Client: My target is an HDIG domain-containing protein from Gemella: MEEYLTTVFELFISKGKACKRSGFSLTLLAMETAEVSPIIAEKCSDILENWRLLLADGLFDRNLPEDVCNPISEWLFTSIQGALTANRIHKDEAFLLNIKTSIKFVATSSPETLREIFSRPDEDEIIA

The starting minibinder has 81 residues: SPDVLLDIMYQNAEQYMEFLRKLDDLLDNKAPYLTPEELEQEILKLVEDFQDNTRKTYKDFRKERRRQKREERRERRRGRH

This is the structural model for those sequences.
């Protein structure tokens, strides 16, 4: 789990730093175009959702209960986008270190703890 | 499998880096000579190409995952004696 999430984090964030526009993201493009080009913003949203779904699939493949894969992937994905945005604004990579803490929390927590924290009040019933 | 999913992640990361590089080139070298409408069309083209490349890979993964789940159900039925 931790190795997987660390690999995902490093693939998209560390490679993004190699670009001339360090810390630029698809999320920032979506935000910049939201009022001017709804079509571009919608395309960006679809790509971001596909990335989140891919992250959720990896959580499921590593034996997290299906009912927590979506909320955990949403939490991690939004945390990563927030960290990228904060790093771009403040020019401080310390914001990216928070993602490593989030990764460790998910990787070291029991399924019961993760379900307690991430289960939705109107969750789908997964009855064994 | 985790290896197939990681391969998709590596492919998506390379496609994303290429998209960011093309976007940087567009904004730095072409945008000053484009109308707002022309710039919108160029950005849309880059985003659509990136979306199509990543979506095709993901669809192939989801199709294979459904096949594997069906095969696992058959093996469980055979293994119950």
């Amino acid at each position: 789990m931790e190795e997987y999430l660390t690999t995902v984090f490093e693939l998209f964030i560390s490679k993004g730093k190699a670009c001339k526009r360090s810390g630029f993201s698809l999320t920032l493009l979506a935000m910049e175009t939201a009022e001017v080009s709804p079509i571009i913003a919608e395309k960006c949203s679809d790509i971001l959702e596909n990335w989140r779904l891919l992250l959720a699939d990896g959580l499921f493949d590593r034996n997290l209960p299906e009912d927590v894969c979506n909320p955990i992937s949403e939490w991690l994905f939004t945390s990563i986008q927030g960290a990228l945005t904060a790093n771009r604004i403040h020019k401080d990579e310390a914001f990216l270190l928070n993602i490593k803490t989030s990764i460790k929390f998910v990787a070291t927590s029991s399924p019961e703890t993760l379900r307690e924290i991430f289960s939705r009040p109107d969750e789908d019933e997964i009855i064994a | 499998s985790p290896d197939v999913l990681l391969d998709i992640m590596y492919q998506n990361a390379e496609q994303y880096m290429e998209f960011l590089r093309k976007l940087d080139d567009l904004l730095d070298n072409k945008a000053p000579y484009l109308t707002p409408e022309e710039l919108e069309q160029e950005i849309l083209k880059l985003v659509e190409d990136f979306q199509d490349n990543t979506r095709k890979t993901y669809k192939d993964f989801r199709k294979e995952r459904r096949r594997q789940k069906r095969e696992e159900r058959r093996e469980r039925r055979r293994g119950r004696h």

How does it sit?

Consultant: Every structure and binding outcome here is computed rather than measured. Binder helix 1 lays M9, Y16 and L20 against target L54, W51 and F24, respectively. Helix 2 covers target I40, K43 and I47 and reaches D57.

Client: What does A13M/R62V do to this binder?

Consultant: Predicted affinity holds about level. Methionine extends alanine's contact with target L11 to F12 and K15, while valine gives up a marginal touch on target D57. Binder R65 loses its salt bridge to that aspartate, so gains and losses may cancel.

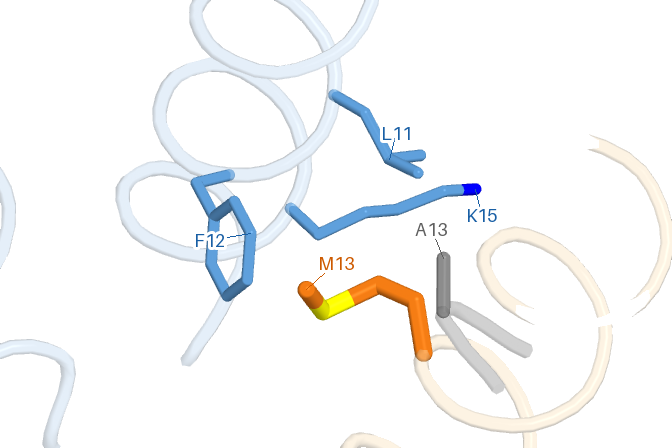
A13M beside target L11, F12 and K15, with the old side chain gray, the new one orange and target residues blue. Only one of the repeated predictions is pictured each time, with dashes for its possible hydrogen bonds; the description keeps to bonds found in a majority of the models.

Client: And Y10F?

Consultant: Predicted binding is essentially unchanged. The ring keeps target L11 and adds T7, suggesting that the hydroxyl contributes little.

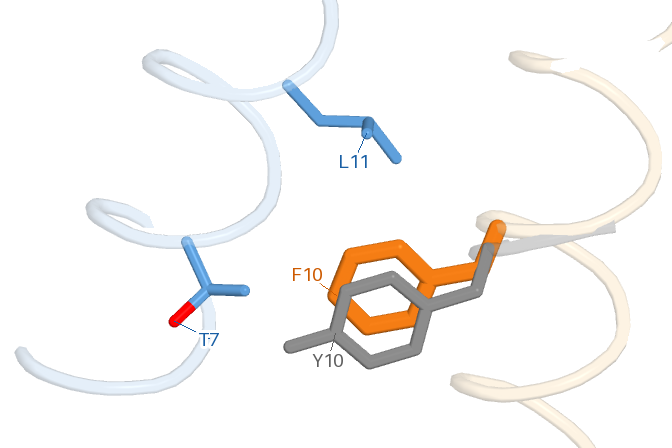
Y10F beside target T7 and L11.

Client: What about Q51F/K69W?

Consultant: This variant makes little difference to predicted affinity. Phenylalanine keeps target I47 and adds D46. Where lysine grazed target F60, tryptophan spreads across A56, F60, E66, C69 and N70. The contacts don't explain why that extra coverage brings no benefit.

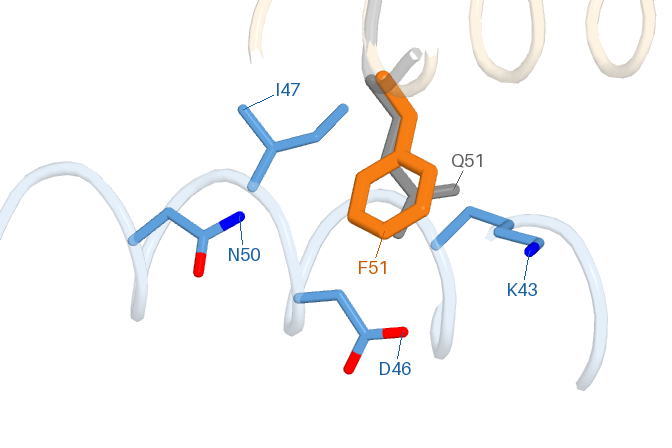
Q51F with target K43, D46, I47 and N50.

Client: E40K?

Consultant: Modelled binding stays much the same. Lysine still touches target S37 but loses glutamate's hydrogen bond to it and the contact with I40, so this spot appears to tolerate either charge.

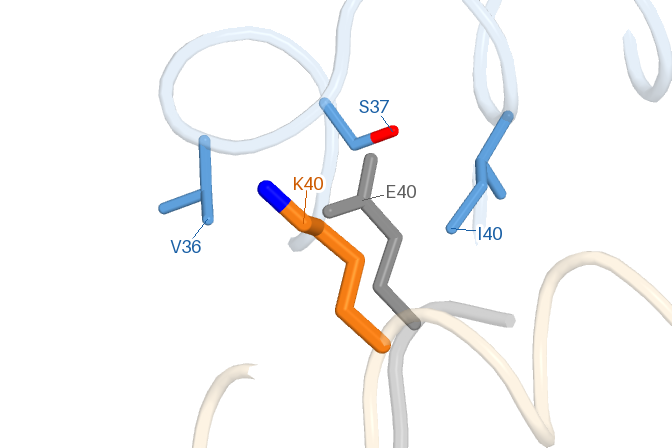
E40K near target V36, S37 and I40.

Client: How does L44I/R65H fare?

Consultant: Predicted affinity hardly moves, and the start remains the current lead. Isoleucine keeps target I39 and I40 but lets go of K43. Histidine trades arginine's salt bridges with target D57 and D61 for a hydrogen bond to D61.

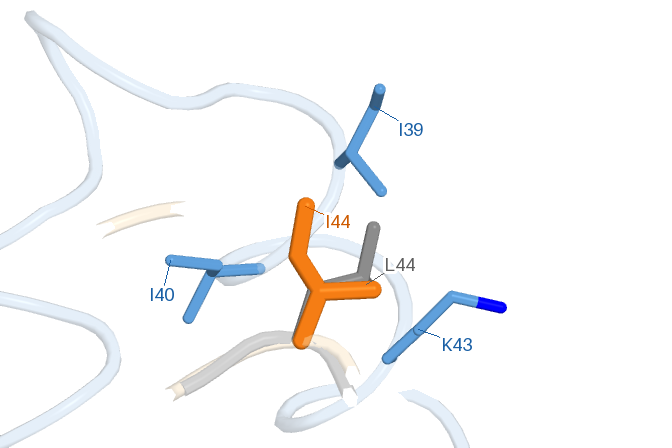
L44I against target I39, I40 and K43.

Client: What about L5N?

Consultant: Predicted affinity rises sharply, making this variant the current lead. Leucine rested against target L54 and D57. Asparagine hydrogen-bonds to target Y4, D57 and the backbone of L54. Its compact amide probably satisfies polar groups that a hydrocarbon cannot.

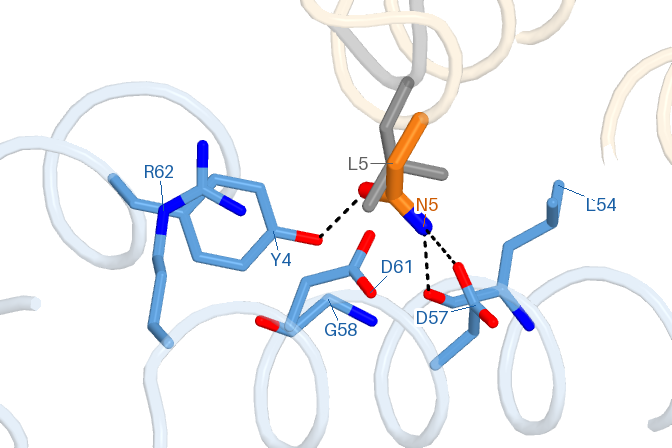
L5N among target Y4, L54, D57 and their neighbours.

Client: And Q51E, on that lead?

Consultant: It is predicted to diminish binding. In the current lead, binder Q51 hydrogen-bonds to target K43 and D46. Glutamate forms a salt bridge with K43 but puts negative charge beside D46, and that repulsion may outweigh the gain.

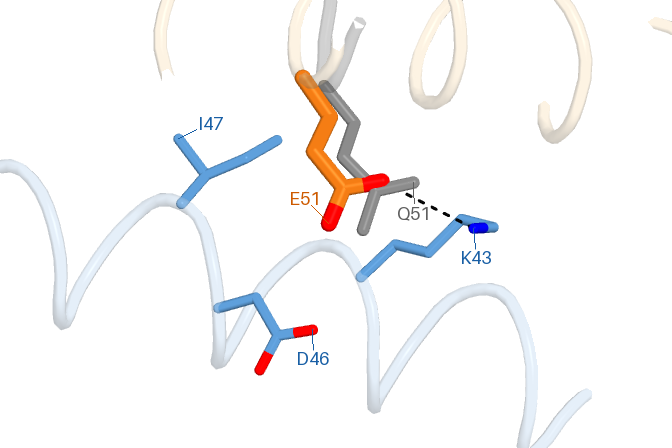
Q51E beside target K43, D46 and I47.

Client: Q51N?

Consultant: Predicted affinity falls. Asparagine keeps target I47 but loses the hydrogen bonds to K43 and D46, probably because it is too short. The larger phenylalanine, tolerated in the earlier pair, still reached D46.

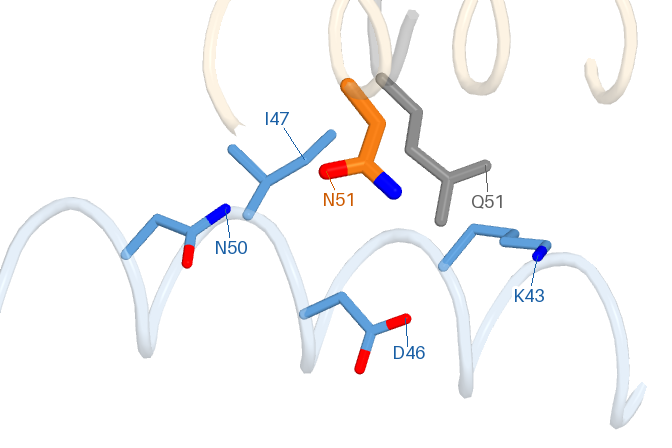
Q51N with target K43, D46, I47 and N50.

Client: What does N5H do?

Consultant: This replacement is predicted to diminish binding. Histidine touches target Y4, D57 and G58 and hydrogen-bonds to D61, but asparagine's bonds to Y4, D57 and the L54 backbone disappear. Geometry seems to matter here as well as polarity.

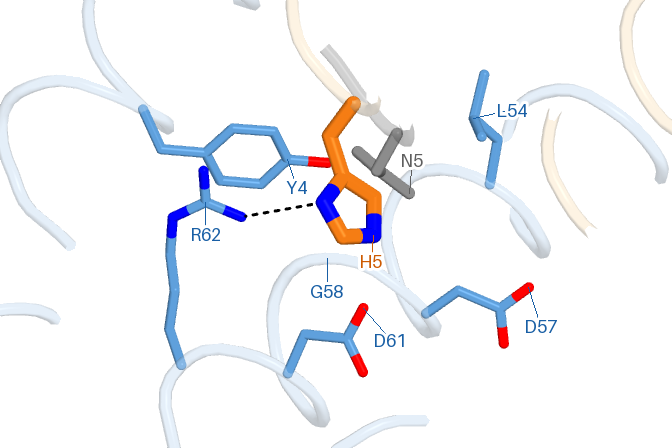
N5H among target Y4, L54, D57, G58 and D61.

Client: And V47A?

Consultant: Predicted affinity falls steeply. Valine fits against target K43 and C44, whereas alanine reaches only K43. Removing the branched methyl groups likely leaves a gap in the interface.

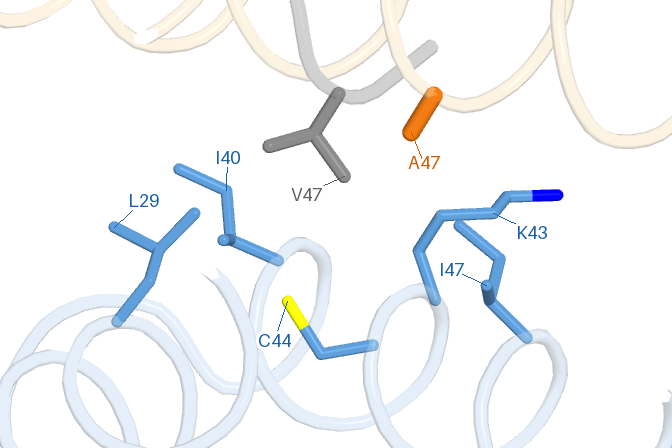
V47A facing target K43, C44 and nearby residues.

Client: How about A13H/L23Y?

Consultant: The pair is predicted to boost binding and joins L5N in the current lead. Histidine keeps alanine's contact with target L11 and adds S14. Tyrosine meets target F24 as leucine did, now with an aromatic ring. Both may fill space better, but neither can be credited alone.

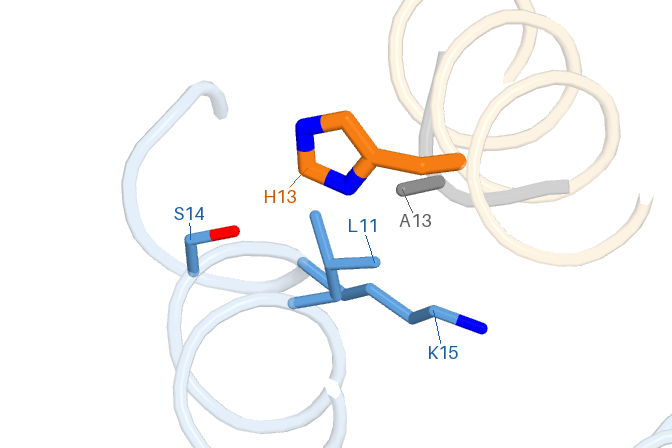
A13H beside target L11, S14 and K15.

Client: F50L?

Consultant: Predicted affinity rises, so the current lead takes on this replacement too. Phenylalanine touched target I47 and W51, while leucine keeps only I47. Binder Y58 gains a hydrogen bond to target D57. The smaller side chain might let the helix settle better, though the local contacts don't explain the gain.

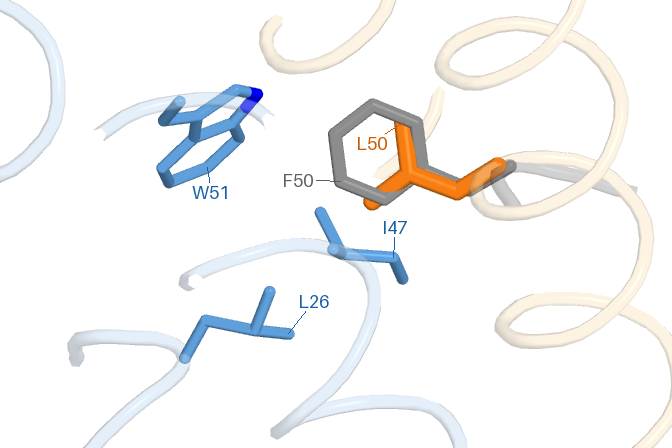
F50L with target L26, I47 and W51.

Client: What about D24Y?

Consultant: There is no appreciable change in predicted binding, so aspartate stays. It forms a salt bridge with target R21 and a hydrogen bond to the K20 backbone. Tyrosine instead lies against R21, perhaps an even exchange.

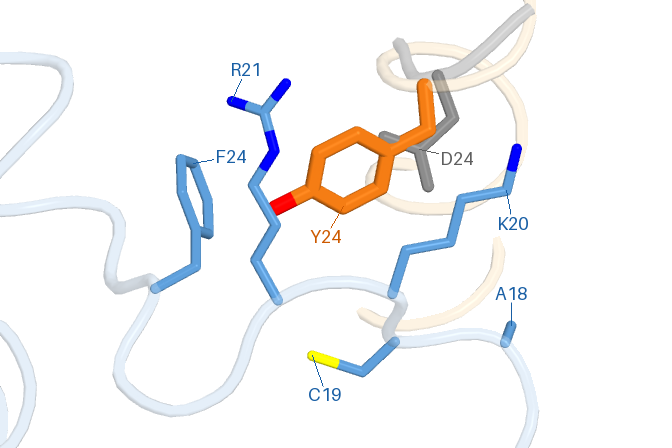
D24Y near target K20, R21 and F24.

Client: And N5S/V47M?

Consultant: Together they are predicted to diminish binding. Serine hydrogen-bonds to target R62, giving up asparagine's hold on Y4 and L54. Methionine keeps target K43 and C44 and reaches L26, while binder Y16 loses its hydrogen bond to that leucine's backbone. Either replacement could be responsible.

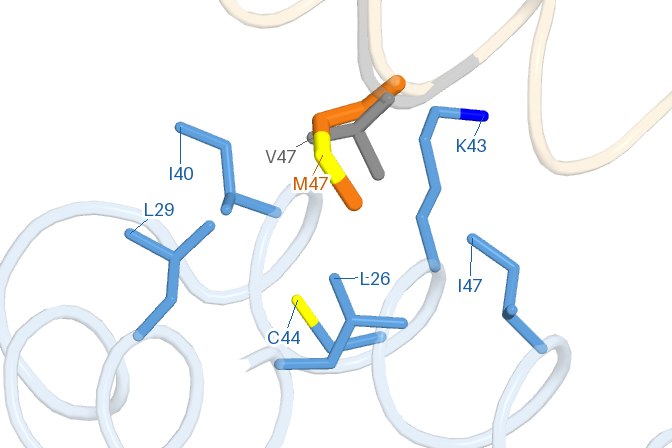
V47M among target L26, K43, C44 and their neighbours.

Client: How does V47Y/L50I fare?

Consultant: Modelled affinity falls a long way. Isoleucine touches target I47 as leucine did. Tyrosine reaches beyond target K43 and C44 to I40 and I47, and hydrogen-bonds to T33. The binder shifts, and target L26 loses its hydrogen bond with binder Y16 and its contact with binder F19. Crowding by the ring is plausible, though neither replacement appears alone.

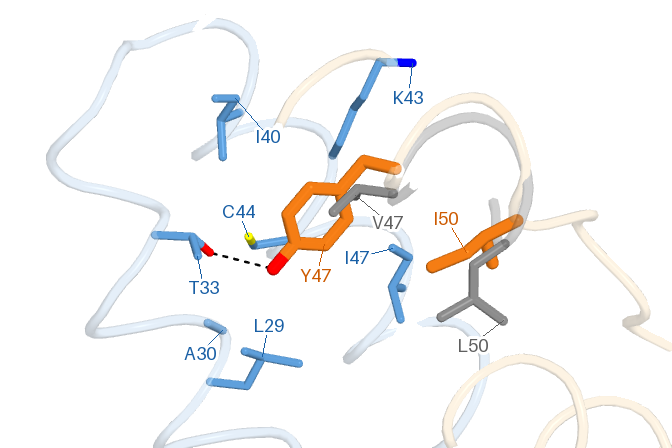
V47Y/L50I with target T33, I40, K43, C44 and I47.

Client: N12L/Y16D?

Consultant: Predicted affinity is about even, and the current lead stands. Leucine touches target W51 as asparagine did. Aspartate loses tyrosine's contacts with target L26 but gains a salt bridge to K15 and a hydrogen bond to W51, which may compensate.

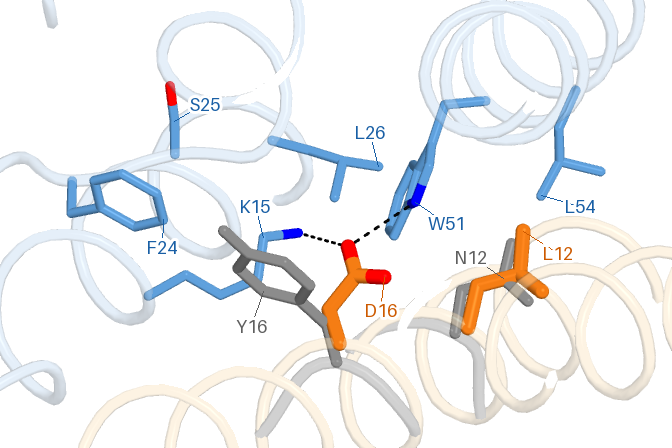
N12L/Y16D beside target K15, L26 and W51.

Client: Which design comes out best overall?

Consultant: The one carrying L5N/A13H/L23Y/F50L, with a confidently modelled interface and predicted binding far better than the start: SPDVNLDIMYQNHEQYMEFLRKYDDLLDNKAPYLTPEELEQEILKLVEDLQDNTRKTYKDFRKERRRQKREERRERRRGRH

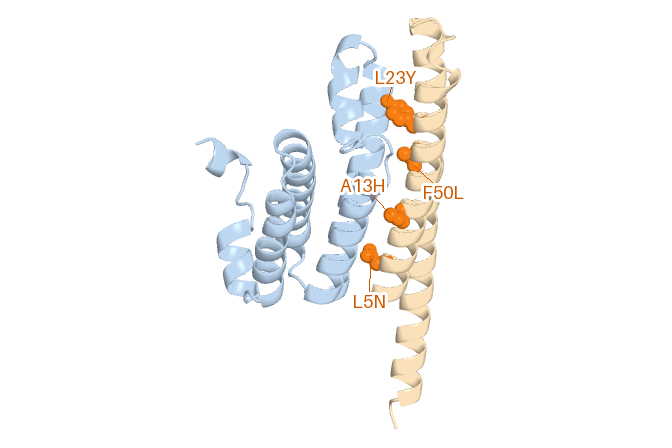
The final complex, with the target pale blue, the binder pale orange and side chains that differ from the start as orange spheres.

Client: What does this target want from a binder?

Consultant: The predictions favor a snug nonpolar core with well-placed polar groups around it. The clearest preferences are asparagine at binder position 5, bonding to target Y4 and the L54 backbone, and valine at 47, against target K43 and C44. Glutamine at binder position 51 spans target K43 and D46, and leucine is preferred to phenylalanine at binder position 50. Binder H13 and Y23 are favored as a pair, beside target L11 and F24.

In the binder, the predictions argue against leucine or histidine at 5, alanine at 47, and glutamate or asparagine at 51. Bulky residues at 47 are suspect too, though they appear only in paired replacements. Positions 10, 24 and 40 tolerate the changes tried, and covering more of the target does not by itself raise predicted affinity.